# Reading a Strand-and-Helix Interface on an RmuC-Domain Protein

## The target's tyrosine and the strand it sits on

Let's begin with a tyrosine. It sits at the end of a strand in a bacterial RmuC-domain protein, our target, with helices beside it. The binder was a 66-residue miniprotein that laid its own first strand along the target's strand and its first helix over the neighboring helices. Every structure and every binding effect described here was computed, not measured.

Target sequence: MTQKKILYAKKDFVSDVKKHISDIAKKYILPEERTMDFALMYIPSESVYYEIANNQPLMDMSRDSRVYPVSPNTLYAHLQVLLLSFQGKELEEQSREVFRLLRAMQKDYEKIDEAIGTLGKHVTNAYNSMSTVATNVSQLGQKLDRTKKISAPEK

Starting binder sequence: HHHTIPLVIQPQSAKMMEKAIPVVMEAAEEAAANPDDKGVTEIVIEDEDGGEKERVTITVEIIHSN

Predicted structure:
Amino acid sequence: MTQKKILYAKKDFVSDVKKHISDIAKKYILPEERTMDFALMYIPSESVYYEIANNQPLMDMSRDSRVYPVSPNTLYAHLQVLLLSFQGKELEEQSREVFRLLRAMQKDYEKIDEAIGTLGKHVTNAYNSMSTVATNVSQLGQKLDRTKKISAPEK
Amino acid sequence: HHHTIPLVIQPQSAKMMEKAIPVVMEAAEEAAANPDDKGVTEIVIEDEDGGEKERVTITVEIIHSN
């Protein structure tokens, strides 16, 4: 095959692959219809896959379109990576719930801390009042002792 | 010439994604073995845990180039 025929065949191949990538992206990546943000383009021929993987403009378009070429030998690995990514997303959502609960508990702690401070003031006031009562009782007792020393009138 | 087979997976949970993997592998091999078929194949996986049915739809479409 002459160099000119090889170049034409390569341009036809690249054009065909670009069309497939674009068609897949337009048909299956529809954010408003709750589809996934990406799609896989399964290529049953390892040699065709290799040609795509070695063409940097095609891989750049694939990445930008979020249409990822996969081959029979790489499909399982890609699916496992997707599973791990999905598991990580679920773990992140659970972590966000835990942090929300921790923030709520922090607010509750602040309320309890304020209440303890207020209680402390009440205890101090109660202690001071007890001291006052004790003094008054002592003074009253002294007054009562003085009246016991005074002779009762005859009745 | 060359074929591309879009594989679109819409799992509702990591558990359903894990169950979908062997089904996707089989569907891709079957689609590749029948390159002249045209159309969309939907595969539904149901989960019976807790009595609630969950669905994973796997869409396989054969796209040919000349």

The tyrosine is Tyr42 of the target. In the starting model, binder Ile5 paired with it backbone to backbone, and binder Ala28, on the helix, touched it too. Each mutant below was compared with the reference, meaning the best design so far.

## The binder's first strand

The first mutant carried Leu7Tyr, in the middle of the binder's first strand. It was predicted to weaken binding, and the reference stayed. Leu7 had paired through its backbone with target Leu40 while its side chain rested against Leu40, Tyr42 and Leu75. The tyrosine could not be placed reliably, so the contacts don't explain the loss; the bulk of an aromatic ring may simply have suited this spot poorly.

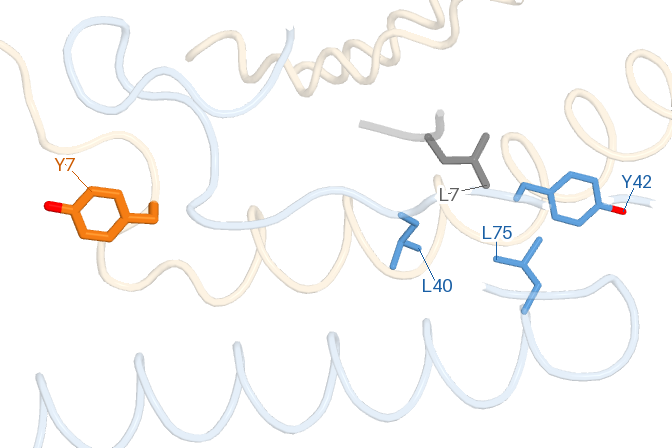
Binder Leu7Tyr laid onto the earlier design's pose, with the old side chain in gray, the new one in orange, and target Leu40, Tyr42 and Leu75 in blue. Throughout, dashed lines are the polar contacts of just the one model drawn; the text counts only contacts that most of the models share.

The next mutant combined Pro11Ala at the end of the strand, Ser13Asn in the following loop, and Ala32Glu far along the helix. Together they were predicted to stabilize the complex by a large margin, and all three were carried forward. Ala11 kept Pro11's contact with target Phe86 and added backbone pairing with Met36, plausibly because proline lacks the backbone N–H that alanine has. Glu32 stayed against Pro44 and gained a hydrogen bond to Tyr42, while Asn13 remained peripheral. The three substitutions were never separated, so none can claim the gain.

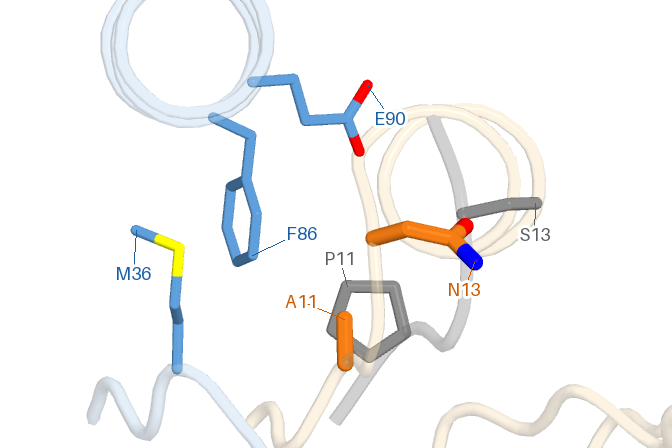
Binder Pro11Ala and Ser13Asn, with target Met36, Phe86 and Glu90.

## The helix over the leucines and phenylalanines

Now the binder's helix, and a single substitution near its start: Met17Phe. This one was predicted to strengthen binding, and it joined the reference. Met17 had nestled against target Leu79, Leu83 and Phe86; Phe17 kept those neighbors and also reached Phe38 and Leu82. A broad aromatic ring probably covered this greasy patch more fully than methionine's slender chain. Since nothing else changed, the gain belongs to this substitution.

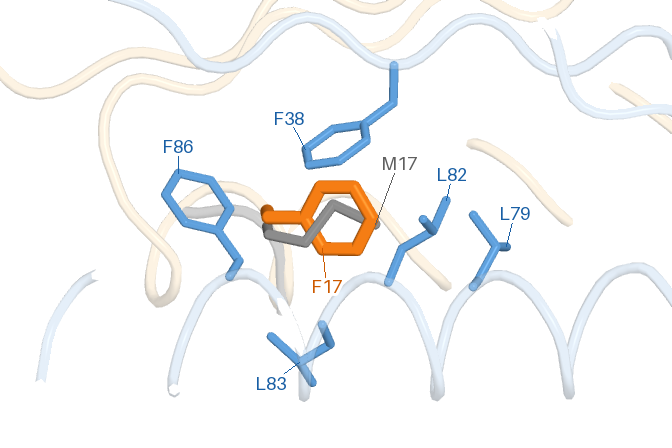
Binder Met17Phe, with target Phe38, Leu79, Leu82, Leu83 and Phe86.

Another mutant returned to that position with Phe17Ser, alongside Pro6Val and Ala11Ser on the first strand and Glu61Asp on the third. It was predicted to destabilize the complex severely, and none of the four was kept. Ser17 lost nearly all of the hydrophobic contact, retaining only a light touch on Leu83. Ser11 gave up its backbone bond to Met36, and Asp61 lost Glu61's hydrogen bond to Tyr28, whereas Val6 still met Ile24. A small polar serine was likely a poor filler for the greasy patch, though its share of the damage was not isolated.

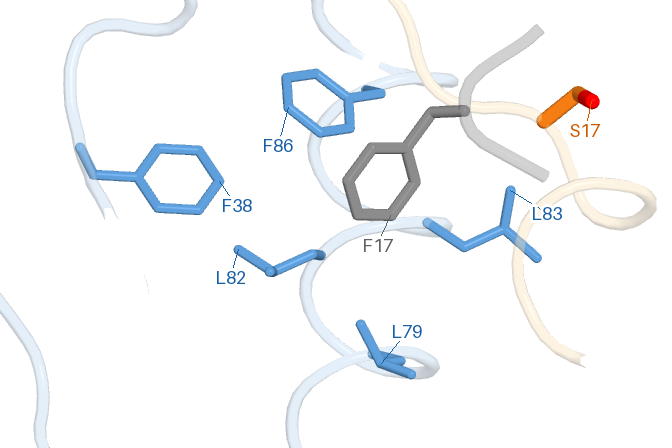
Binder Phe17Ser, with target Phe38, Leu79, Leu82, Leu83 and Phe86.

Phe17Tyr came together with Leu7Ile and Gln10Leu, both on the first strand. The trio was predicted to weaken binding, so the reference held. Tyr17 looked well placed: it kept all of the phenylalanine's neighbors, reached Met36, and its side chain hydrogen-bonded to the backbone of Leu79. On the strand, however, Ile7 no longer reached Leu75, and Leu10 could not replace the hydrogen bond from Gln10's side chain to the backbone of Tyr28. That lost polar contact may have mattered, but the mutant cannot tell us how much.

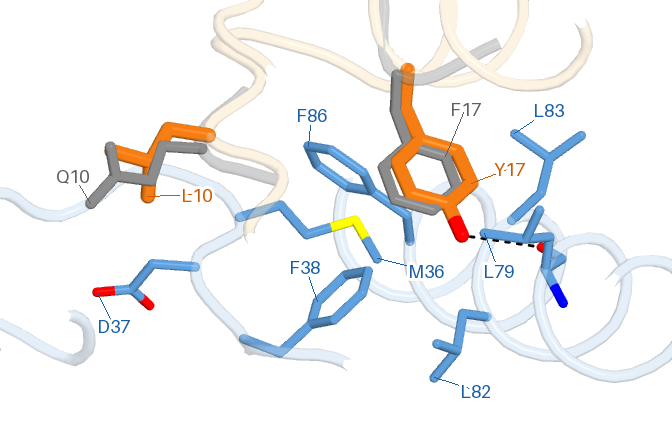
Binder Phe17Tyr and Gln10Leu, with target Met36, Asp37, Phe38, Leu79, Leu82, Leu83 and Phe86.

## Around His20 and the interface's margins

Three scattered substitutions followed: Thr4Leu on the first strand, Asn13Asp in the loop and Ile63Thr on the third strand. The predicted binding was essentially unchanged, and the reference stayed. Leu4 lost Thr4's hydrogen bond to target His20 but still covered His20 and Met41, and added Ile43. Asp13 placed a negative charge near Glu90, and residue 63 had no lasting contact either way. Perhaps greasy contact at position 4 made up for the missing hydrogen bond.

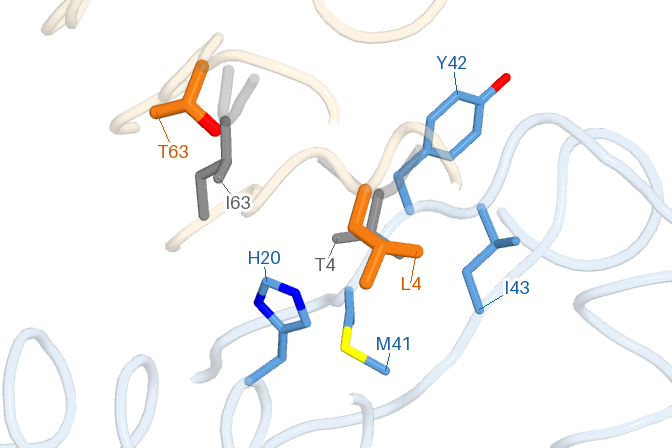
Binder Thr4Leu and Ile63Thr, with target His20, Met41, Tyr42 and Ile43.

His3Asp, Phe17Leu and Glu61Met were then tested as a set, and the set was predicted to destabilize the complex severely. Nothing was carried forward. In the reference, His3 met target Pro44, Phe17 filled its patch, and Glu61 hydrogen-bonded to Tyr28. None of the replacements had a trustworthy placement, so no contact accounts for the result. Leucine's lack of an aromatic ring may have contributed.

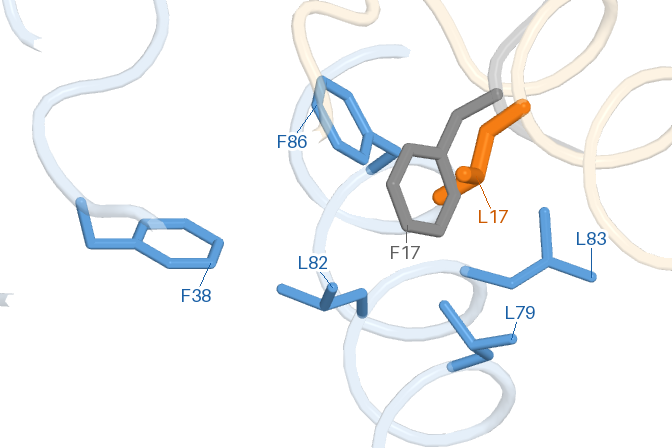
Binder Phe17Leu, with target Phe38, Leu79, Leu82, Leu83 and Phe86.

The following mutant held Ile9Val on the first strand, with Met25Val and Ala28Pro on the helix. It, too, was predicted to weaken binding greatly, and it was set aside. Ile9 had paired with the backbone of Phe38, Met25 had touched Leu75, Tyr76 and Leu79, and Ala28 had sat by Tyr42. The new side chains could not be placed with confidence. Proline inside a helix tends to disrupt it, which is a reasonable suspicion here but not an isolated cause.

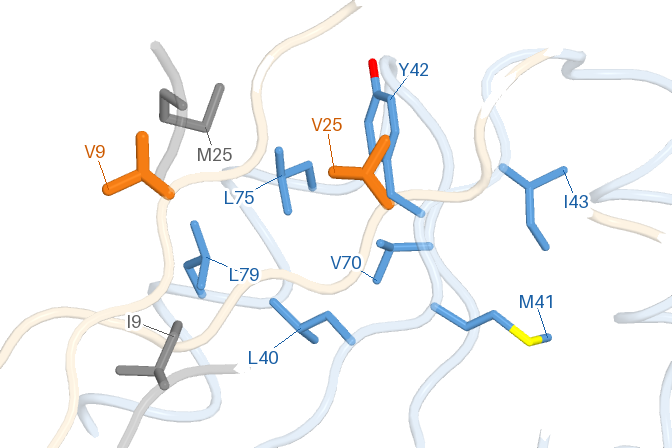
Binder Ile9Val and Met25Val laid onto the earlier design's pose, with target Leu40, Met41, Tyr42, Ile43, Val70, Leu75 and Leu79.

Ala33Glu, on the helix, was tried alone. Its predicted effect was neutral, and the reference did not move. Neither residue made a lasting contact with the target, so a new charge there probably had little to act on.

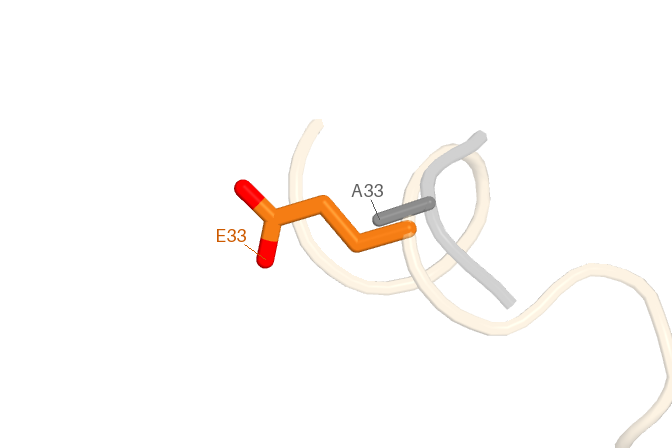
Binder Ala33Glu, with no target residue close enough to be drawn.

His2Phe, Thr4Ile and Pro6Val, all on the first strand, were joined by Met25Leu on the helix. This mutant was predicted to strengthen binding, and all four substitutions entered the reference. Phe2 kept target Phe13 and Val48, Val6 kept Ile24, and Leu25 kept Leu75, Tyr76 and Leu79. Ile4 lost the hydrogen bond to His20, but the binder's Ser65 now made one, and Ile63 met Ile24. More hydrophobic side chains may have suited these greasy neighbors, though the credit remains shared.

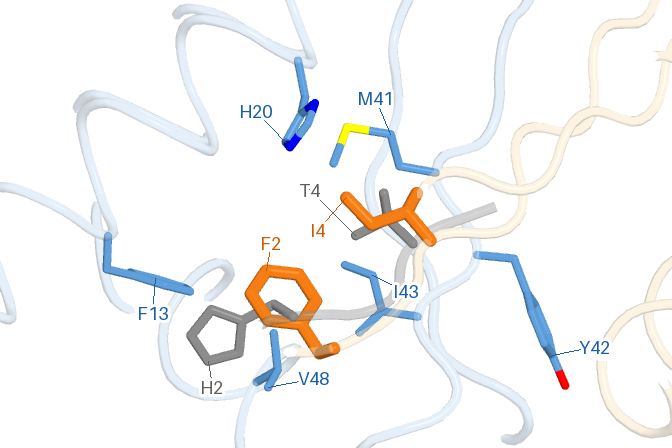
Binder Thr4Ile and His2Phe, with target Phe13, His20, Met41, Tyr42, Ile43 and Val48.

## Where strand and helix meet

Val24Ile, a single substitution on the helix, left predicted binding about level, and valine stayed. Both side chains met target Leu79, so the extra carbon probably added little. Elsewhere, Gln10 lost its hydrogen bond to the backbone of Tyr28, without a clear predicted penalty.

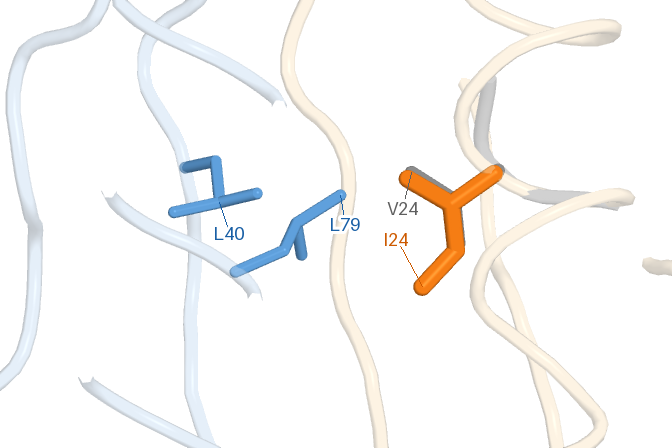
Binder Val24Ile, with target Leu40 and Leu79.

Next came Ile5Thr, Leu7Ile and Ile9Phe on the strand, plus Leu25Glu on the helix. The combination was predicted to weaken binding and was not kept. Thr5 preserved the pairing with Tyr42, but Ile7 lost its side-chain contacts, and Phe9 traded its backbone bond to Phe38 for side-chain contact with Phe38, Leu40 and Leu79. Glu25 only grazed Leu75, Tyr76 and Leu79. A charge facing such greasy surroundings was a likely liability.

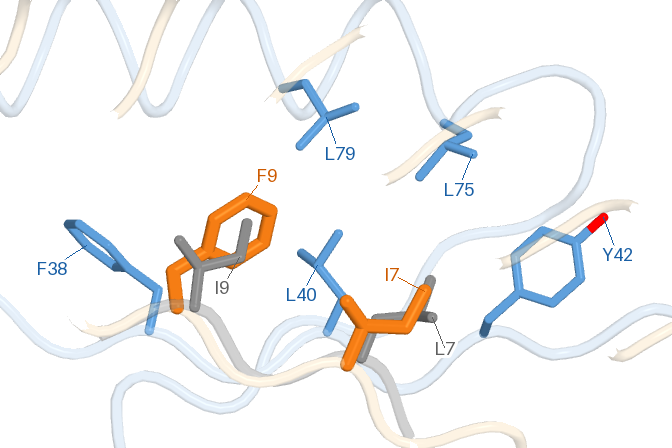
Binder Ile9Phe and Leu7Ile, with target Phe38, Leu40, Tyr42, Leu75 and Leu79.

Ile5Val, Val8Phe and Ile9Lys, again on the strand, were combined with Asn66Ala at the binder's tail. Here, too, weaker binding was predicted, and the reference stood. Val5 held its place by Tyr42, but Phe8 lost Tyr28, and Lys9 swapped its backbone partner from Phe38 to Met36, displacing Ala11's pairing there. That disturbed strand pairing may underlie the loss. Asn66 had made only slight contact with Asp16.

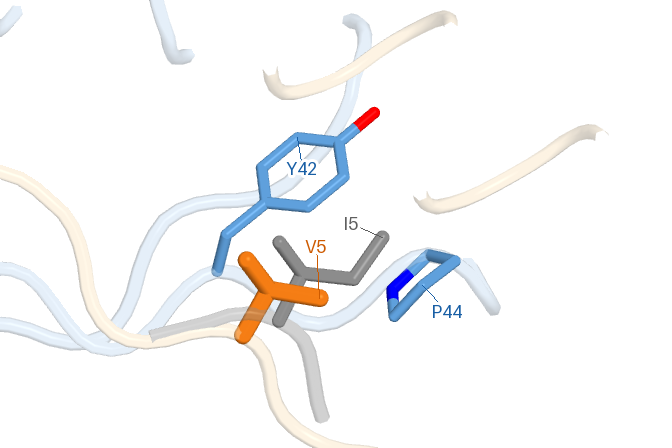
Binder Ile5Val, with target Tyr42 and Pro44.

Another set joined Leu7Phe, Val8Met and Gln10Ser on the strand to Ala28Phe on the helix. It was predicted to destabilize the complex severely, so nothing was kept. Yet Phe7 retained Leu7's contacts, Met8 and Ser10 found new ones, and Phe28 met both Tyr42 and Leu75. Against that, Ile21 lost Tyr76 and Glu32 lost Pro44. Bulky rings may have crowded the junction of strand and helix, but the contacts alone don't explain so large a drop.

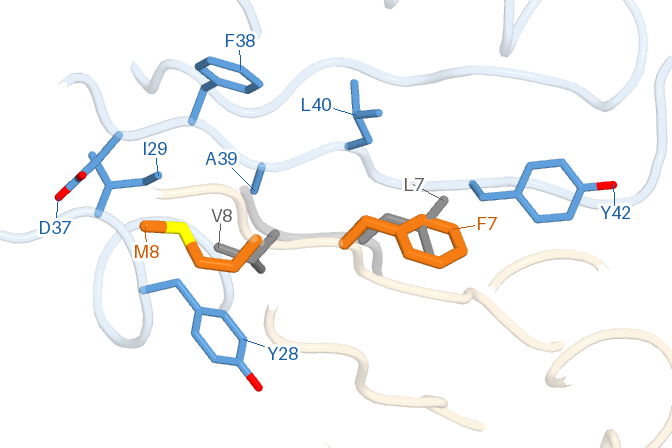
Binder Leu7Phe and Val8Met, with target Tyr28, Ile29, Asp37, Phe38, Ala39, Leu40 and Tyr42.

Leu7Glu was grouped with Gln12Ala in the loop and Glu18Ala and Glu32Met on the helix. Predicted binding was roughly unchanged, and the reference remained. Glu7 kept the backbone bond to Leu40 but lost the side-chain contacts; Met32 lost the hydrogen bond to Tyr42 but stayed against it and Pro44. Ala18 still met Leu83. Losses and gains may have offset one another, but the contacts don't show how.

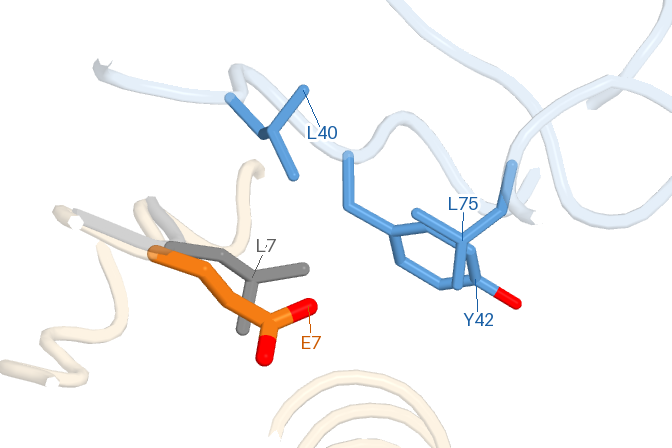
Binder Leu7Glu, with target Leu40, Tyr42 and Leu75.

Ile21Ala, alone on the helix, was also predicted to be neutral, and isoleucine stayed. Ile21 had touched Tyr76, Leu79 and Leu83; Ala21 merely brushed Leu79. The larger side chain apparently contributed little that the prediction registered.

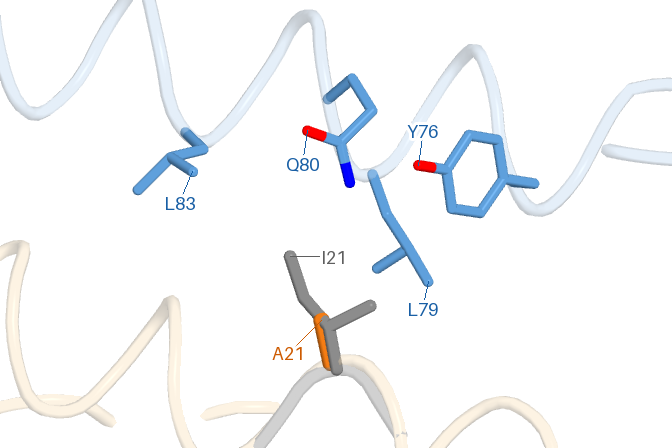
Binder Ile21Ala, with target Tyr76, Leu79, Gln80 and Leu83.

## What this target wants from a binder

The best design overall was the reference set by the His2Phe, Thr4Ile, Pro6Val and Met25Leu mutant, which also carried Pro11Ala, Ser13Asn, Ala32Glu and Met17Phe. It was predicted to bind far more strongly than the start.

Final binder sequence: HFHIIVLVIQAQNAKMFEKAIPVVLEAAEEAEANPDDKGVTEIVIEDEDGGEKERVTITVEIIHSN

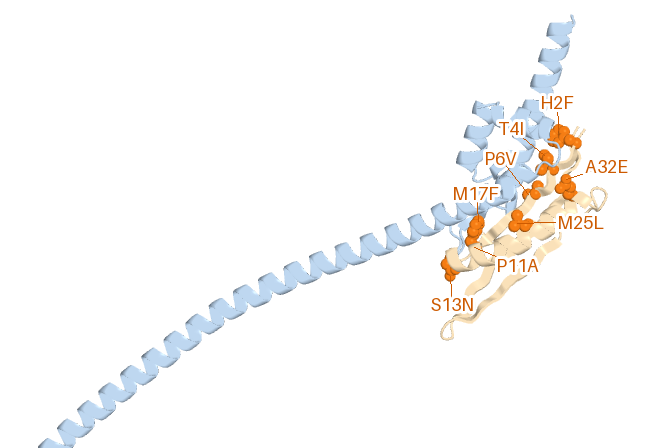
The whole final complex, with the target in pale blue, the binder in pale orange, and side chains that differ from the start as orange spheres.

The predictions favored a binder strand that pairs with the target's strand, through Ile5, Leu7, Ile9 and Ala11 to target Tyr42, Leu40, Phe38 and Met36. Every substitution tried at Ile9 fell in a losing group, so it is best left alone. At position 7, aromatic rings are best avoided; leucine's side chain may not be essential, since glutamate was tolerated in a group.

On the helix, position 17 had the clearest lesson: phenylalanine beat methionine on its own, and serine, leucine and tyrosine appeared only in losing groups. Position 25 seemed to want a greasy leucine rather than a charge, and position 28 a small alanine rather than proline or phenylalanine, though those tests were grouped. Positions 21, 24 and 33 looked forgiving.

At the edges, hydrophobic residues at 2, 4 and 6 suited the predictions as a group, as did Ala11 with Glu32. Glu32's hydrogen bond to Tyr42 is attractive but unproven, because methionine was tolerated there in a group. Glu61, near Lys27 and Tyr28, is worth keeping, with the same caution.